User: My target is a HicB-like antitoxin domain protein from Pseudomonadota, and my binder is a nanobody. What is the site like?

Target: MKAFALAIYKDADNPTYGVVVPDVPGCYPCGDTIEAAIEDSKAAIKAHIEFMLENDLEVDLTTHSIEELRANADYADAIAWGIAEIDESNLSAKQTRFNVSWPEYLLAQVDRYAAENHDTRSGFLAKAALAEIERKTKAAI

Starting nanobody: QLQLVESGGGLVQAGGSMRLSCAASRNISNYILGWHRQAPGKQRELVAKIFDELPNYADSVKGRFTISRDNTKNTVYLQMNSLKVEDTAVYYCAAFLAKGWKFYWGQGTQVTVSS

Structure prediction before any mutation:
Amino acid sequence: MKAFALAIYKDADNPTYGVVVPDVPGCYPCGDTIEAAIEDSKAAIKAHIEFMLENDLEVDLTTHSIEELRANADYADAIAWGIAEIDESNLSAKQTRFNVSWPEYLLAQVDRYAAENHDTRSGFLAKAALAEIERKTKAAI
Amino acid sequence: QLQLVESGGGLVQAGGSMRLSCAASRNISNYILGWHRQAPGKQRELVAKIFDELPNYADSVKGRFTISRDNTKNTVYLQMNSLKVEDTAVYYCAAFLAKGWKFYWGQGTQVTVSS
């Protein structure tokens, strides 16, 4: 799970609320109410990240706290702040193939575990890699 | 202040095509540009946008709609093909300043798809 800060805006001559997602540039959710804009942000962030992945754009999912972001003058006109949580393990992305060399005994263990848990070799390995990356990234913060 | 003016809407038969245009009052090269739509009784929804020169589409219009822009004419376009009755809505041009946090909307243009 990643929590993305939302900077919420309303200009006088704008019919809707706009959202800037500082950690996901180019993703600009909106809504007719603040609540609708926050709800739209969940789907919009997921869709934008998937779009970036599908088009081989660089994706950096590093997040910053509302406290850090509010101190930045670029967001001074925000009328409210919110949070959108995204389950990054559920992102749909462009598939690629690559080769690895592993001991057969280890691969058999992986395959047995994945099958027993209603998963595939690739599915299990992708989840394990994400979990390890997240653990290492949190330790660096 | 950025002003956006949509044109090209109207009545079209299902299966038909229509092209919407959005003229901007200023240079648009630094803006994230898009089209939204609002059907009666529904929330305004994203239809298409351009990010980093790449188009992004709502699932409901993928393969049928094409967004493009011409920075020399300060214009963004929405080509709509294989139109369905469900595409009936007011279509709004939208722009967001890449270094800012302001949305700009046009007044909207009605698109009506008859069966």

Model: It spans strands, loops and a helical face in the target's N-terminal portion. All structures and binding outcomes here are computed predictions, not measurements. Numbering runs sequentially along each chain, not by an antibody scheme.

User: The first trial is L54D, in CDR2. Does it bind better or worse than the start?

Model: Binder Leu54 rests against target Phe51, Asn55 and Leu57. The variant is worse; predicted binding drops. No reliable pose emerges, but a charge probably suits this largely greasy patch poorly.

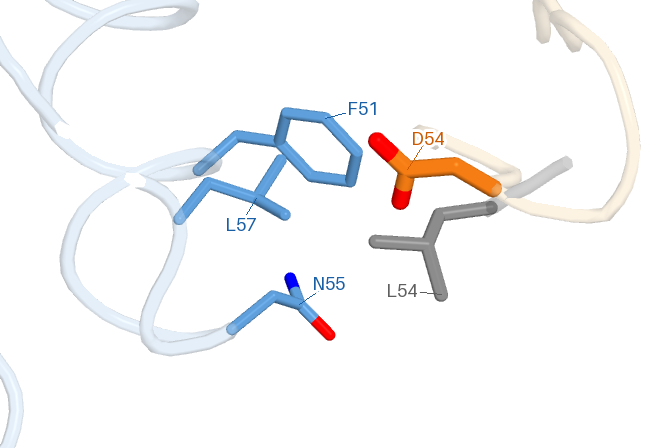
L54D laid onto the earlier pose, with the old side chain gray, the new one orange, and target Phe51, Asn55 and Leu57 blue. The close-ups each come from a single predicted structure, whose polar contacts are dashed; the description keeps to bonds found in a majority of the models.

User: Does F103W, in CDR3, make the binder stickier?

Model: Binder Phe103 touches target Tyr28, and its backbone hydrogen-bonds to Asn14. The variant is predicted to be about equally sticky. Tryptophan keeps Tyr28 and adds Gly18, but bonds to Asn14 disappear, perhaps an even trade. Phenylalanine stays.

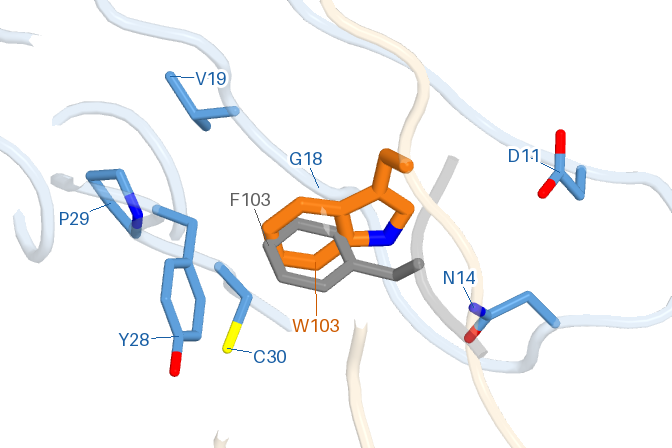
F103W with target Asn14, Gly18 and Tyr28.

User: Tell me plainly whether P55S helps or harms.

Model: Pro55, in CDR2, only grazes target Phe51. The mutation harms predicted binding greatly, leaving no dependable pose. So slight a contact doesn't explain that; proline may hold the loop in shape.

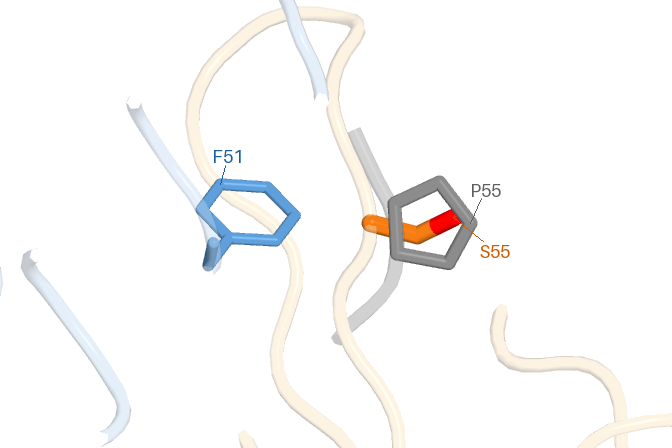
P55S beside target Phe51.

User: Does N56V reduce binding?

Model: Asn56, also in CDR2, lies against target Phe51. Yes, predicted binding falls sharply. The complex can't be placed with confidence, though valine's branching next to the backbone may fit badly here.

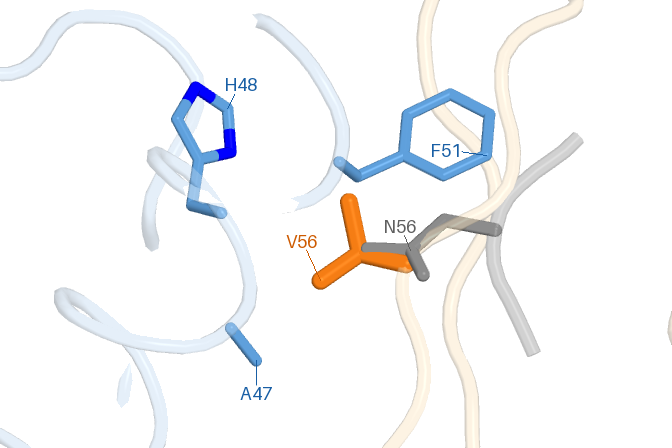
N56V with target Ala47, His48 and Phe51.

User: Would F51L be a step backward?

Model: The binder's own Phe51, in CDR2, nestles among target Pro25, Gly26, His48, Phe51 and Leu57. Yes, modelled binding worsens. The pose is uncertain, but leucine probably can't fill this hollow as a ring does.

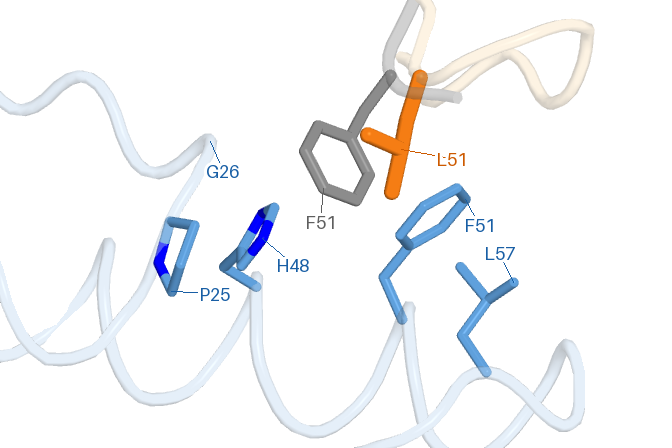
F51L among target Pro25, Gly26, His48, Phe51 and Leu57.

User: How's binding affected by P55S/F96W?

Model: Binder Pro55 brushes target Phe51, while Phe96, in CDR3, meets target Val20 and Tyr28. The predicted effect is negative, with no trustworthy pose. P55S is harmful alone, so the drop can't be pinned on tryptophan. The start remains the best design so far.

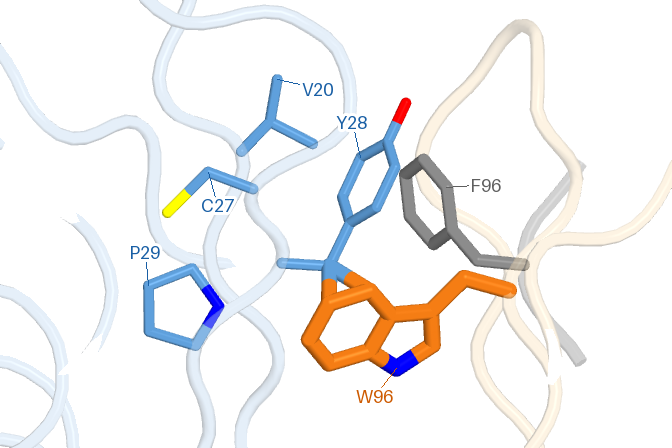
F96W with target Val20, Cys27, Tyr28 and Pro29.

User: I'm deciding whether to order W101P. Better or worse?

Model: Trp101, in CDR3, leans on target Tyr9 and Val20. Better; predicted binding improves, and the mutation is kept. Proline touches target Tyr9, Asp74 and Tyr75. Elsewhere, hydrogen bonds form to target Tyr28 and Asp32, while those to Asn14 go. A stiffer loop may seat the whole binder differently.

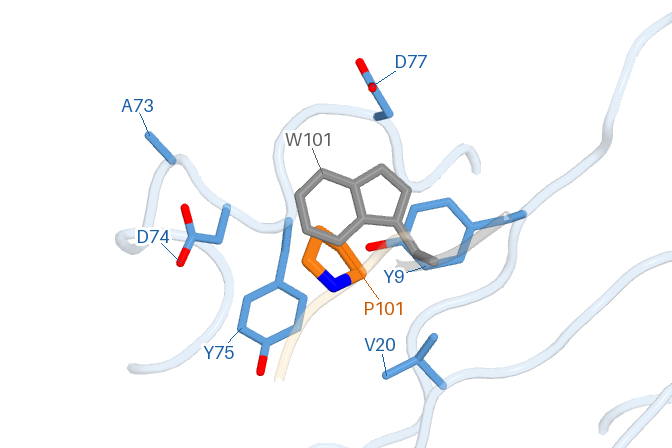
W101P with target Tyr9, Val20, Asp74 and Tyr75.

User: Does adding N56E make that design stickier?

Model: Binder Asn56 still sits on target Phe51. No, it is predicted to be less sticky. Glutamate keeps that contact and hydrogen-bonds to target His48, but binder Ile32, His36 and Leu46 lose interactions with target Tyr28. Those losses may outweigh the new bond.

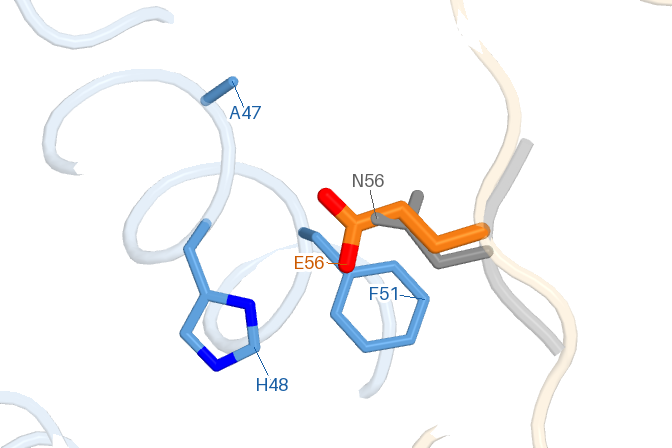
N56E with target Ala47, His48 and Phe51.

User: Does I32W, in CDR1, help or harm?

Model: Binder Ile32 touches target Gly26 and Tyr28, with a backbone hydrogen bond to the latter. The mutation harms computed binding. Tryptophan leaves Tyr28 and lies on target Gly26, His48 and Phe51, all of which binder Phe51 loses. It apparently crowds out a useful neighbor.

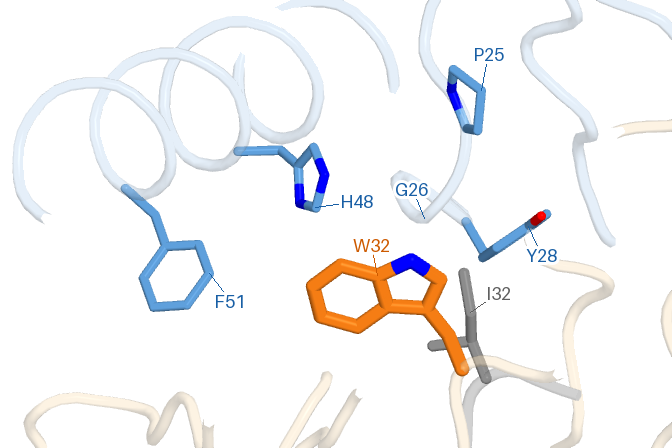
I32W with target Gly26, Tyr28, His48 and Phe51.

User: Does F51V reduce binding?

Model: Binder Phe51 now contacts target Gly26, His48, Phe51, Met52 and Leu57. Yes, it reduces predicted binding. Of those, valine reaches only His48 and Phe51. As with leucine, a smaller aliphatic side chain seems to underfill the hollow.

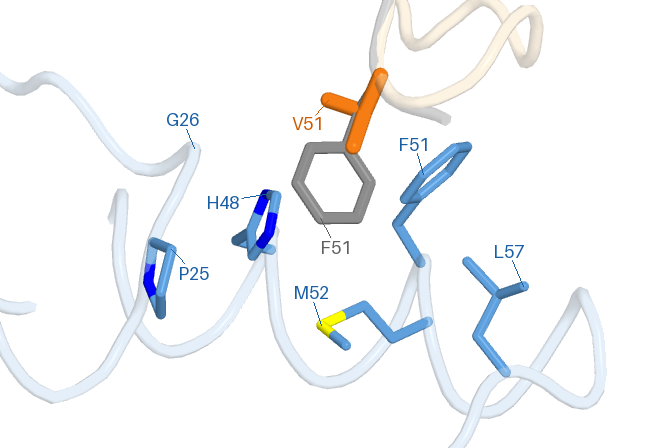
F51V among target Gly26, His48, Phe51, Met52 and Leu57.

User: Would I32D be a step backward?

Model: Binder Ile32 lies against target Gly26 and Tyr28, hydrogen-bonding only through its backbone. No, it is a predicted step forward, and joins W101P in the best design so far. Aspartate stays against Tyr28 and bonds to it through its side chain. That plausibly outweighs the packing that binder His36, Leu46 and Lys49 lose there.

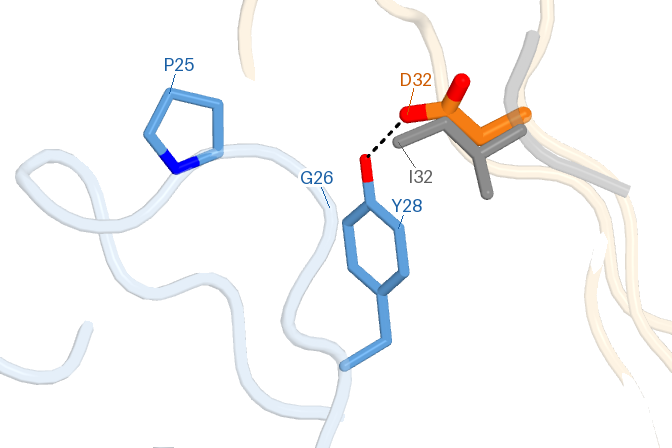
I32D with target Pro25, Gly26 and Tyr28.

User: How's binding affected by D32A?

Model: Binder Asp32 both touches and hydrogen-bonds to target Tyr28. The predicted effect is strongly negative. Alanine keeps the touch but loses the bond, suggesting that aspartate's advantage comes from its polar group and not just from being smaller than isoleucine.

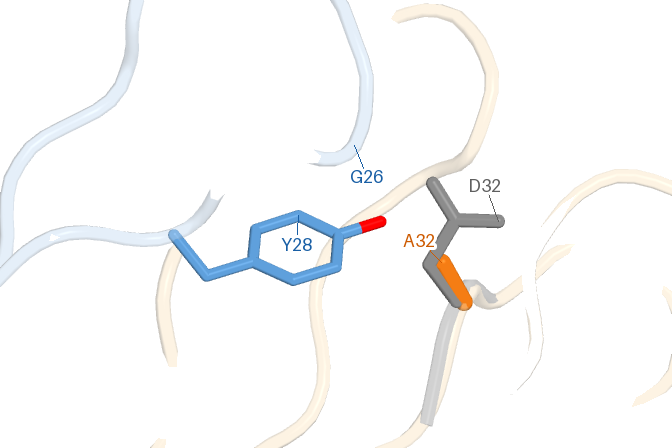
D32A beside target Gly26 and Tyr28.

User: Does F51Y bind better or worse than the best design so far?

Model: Binder Phe51 is surrounded by target Pro25, Gly26, His48, Phe51, Met52 and Leu57. Neither; predicted binding is about the same. Tyrosine preserves all these contacts, so the ring seems to be what matters. Phenylalanine stays.

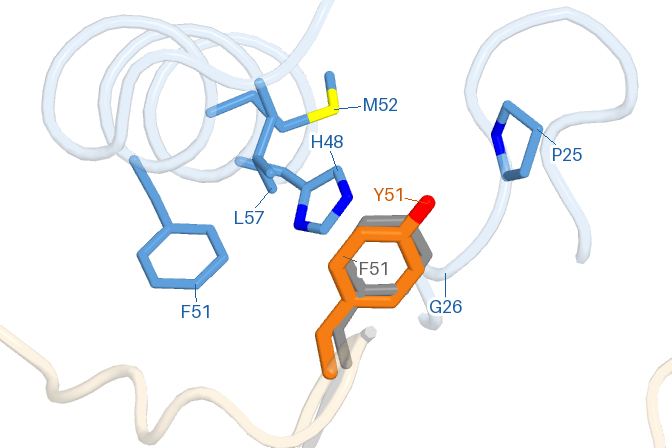
F51Y among target Pro25, Gly26, His48, Phe51, Met52 and Leu57.

User: Does N56I/P101Y make the binder stickier?

Model: Binder Asn56 meets target Phe51, while binder Pro101 touches target Tyr9, Asp74 and Tyr75, with a backbone bond to Tyr9. No, the prediction is far less sticky, with no credible pose. Isoleucine branches like valine, and tyrosine removes proline's rigidity; either or both could be responsible.

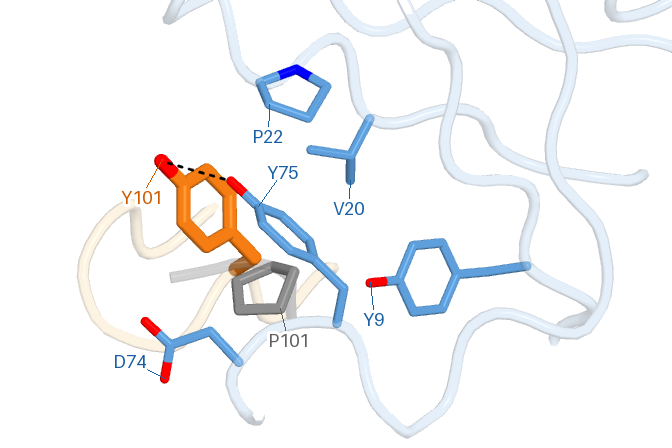
P101Y with target Tyr9, Val20, Asp74 and Tyr75.

User: Plainly, does N56F help or harm?

Model: Binder Asn56 has only target Phe51 as a partner. The mutation helps predicted binding and is carried forward. Phenylalanine covers target Ala47 as well, and a flat ring probably suits this nonpolar helix face.

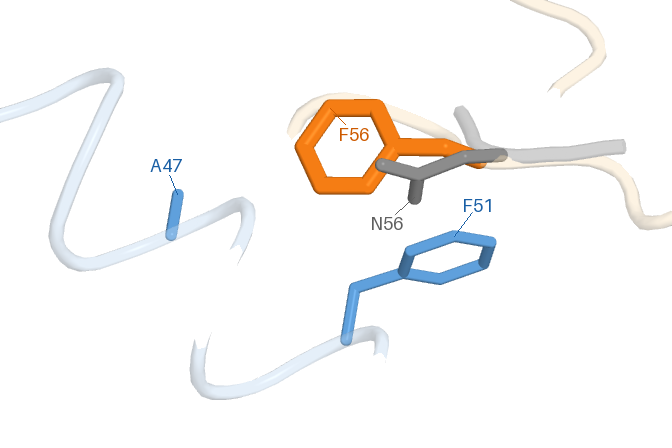
N56F beside target Ala47 and Phe51.

User: Does F96L reduce binding?

Model: Binder Phe96 now rests on target Tyr28. Yes, computed binding drops. Leucine adds target Val20 and Gly26, and backbone bonds to Tyr28 appear. However, binder Asp32 loses its side-chain bond to Tyr28, and binder Phe56 and Pro101 slip off target Ala47 and Tyr9, respectively. The lost contacts may be worth more than the new ones.

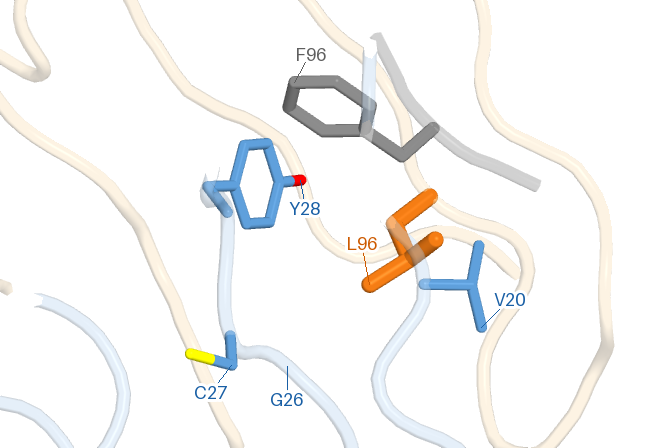
F96L with target Val20, Gly26 and Tyr28.

User: Would F56H/G100K be a step backward?

Model: Binder Phe56 covers target Ala47 and Phe51, and Gly100, in CDR3, hardly reaches target Asp74. No, it is a predicted step forward, and both mutations are kept. Histidine retains the helix contacts, lysine lies against Asp74, and binder Ala98 and Phe103 gain backbone bonds to target Tyr28 and Asn14, respectively. Charge attraction to Asp74 may contribute, but neither mutation is tested alone.

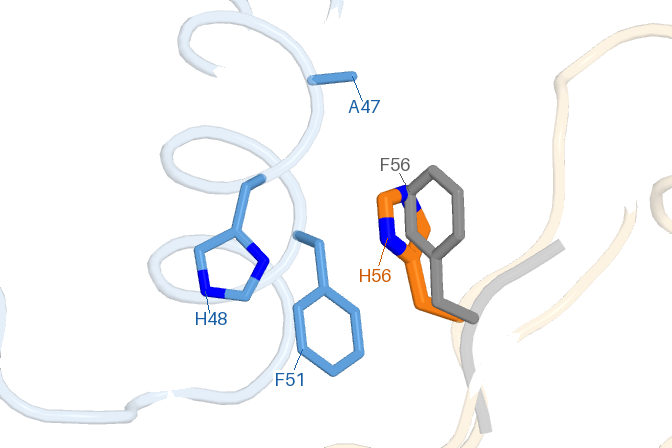
F56H with target Ala47, His48 and Phe51.

User: How's binding affected by L54V?

Model: Binder Leu54 still touches target Phe51, Asn55 and Leu57. Predicted binding isn't really affected, so leucine stays. Valine holds the same partners. Given the drop with aspartate, nonpolar character seems to matter more here than exact shape.

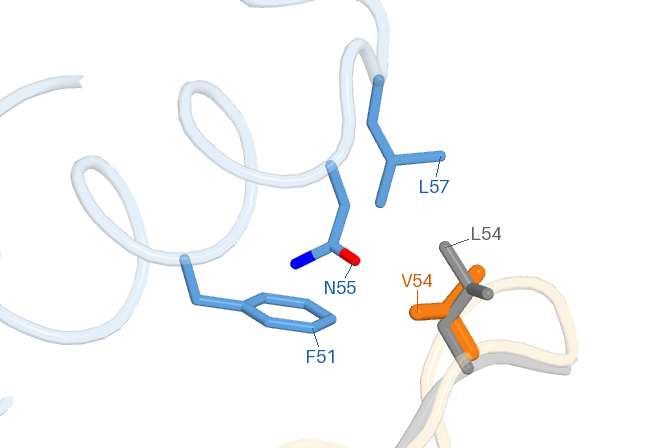
L54V with target Phe51, Asn55 and Leu57.

User: Which design ranks best overall?

Model: The one carrying I32D/N56H/G100K/W101P. Its predicted binding is far better than the start's, and its interface is modelled with confidence.

Final nanobody: QLQLVESGGGLVQAGGSMRLSCAASRNISNYDLGWHRQAPGKQRELVAKIFDELPHYADSVKGRFTISRDNTKNTVYLQMNSLKVEDTAVYYCAAFLAKKPKFYWGQGTQVTVSS

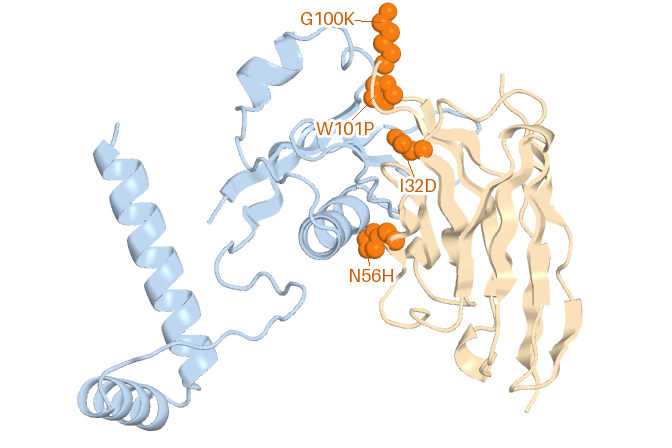
The final complex, with the target pale blue, the binder pale orange and side chains that differ from the start as orange spheres.

User: So what does this target want from a binder?

Model: Around the target helix bearing Ala47, His48 and Phe51, the predictions favor a CDR2 with an aromatic ring at 51, a nonpolar side chain at 54, proline at 55 and a flat ring at 56. Binder Lys49 hydrogen-bonds to target Gly26 and His48, though no trial varies it.

At target Tyr28, they favor a hydrogen-bonding aspartate at binder position 32 and phenylalanine at 96. Toward target Tyr9, Val20 and Tyr75, they favor proline at binder position 101, with phenylalanine or tryptophan tolerated at 103. Binder Lys100 beside target Asp74 is supported only together with binder His56.

In the binder, they argue against acidic residues at 54 or 56, valine at 56, smaller aliphatic residues at 51 or 96, tryptophan or alanine at 32, and serine at 55. A new contact is no assurance of better predicted binding, especially when it disturbs the existing hold on target Tyr28.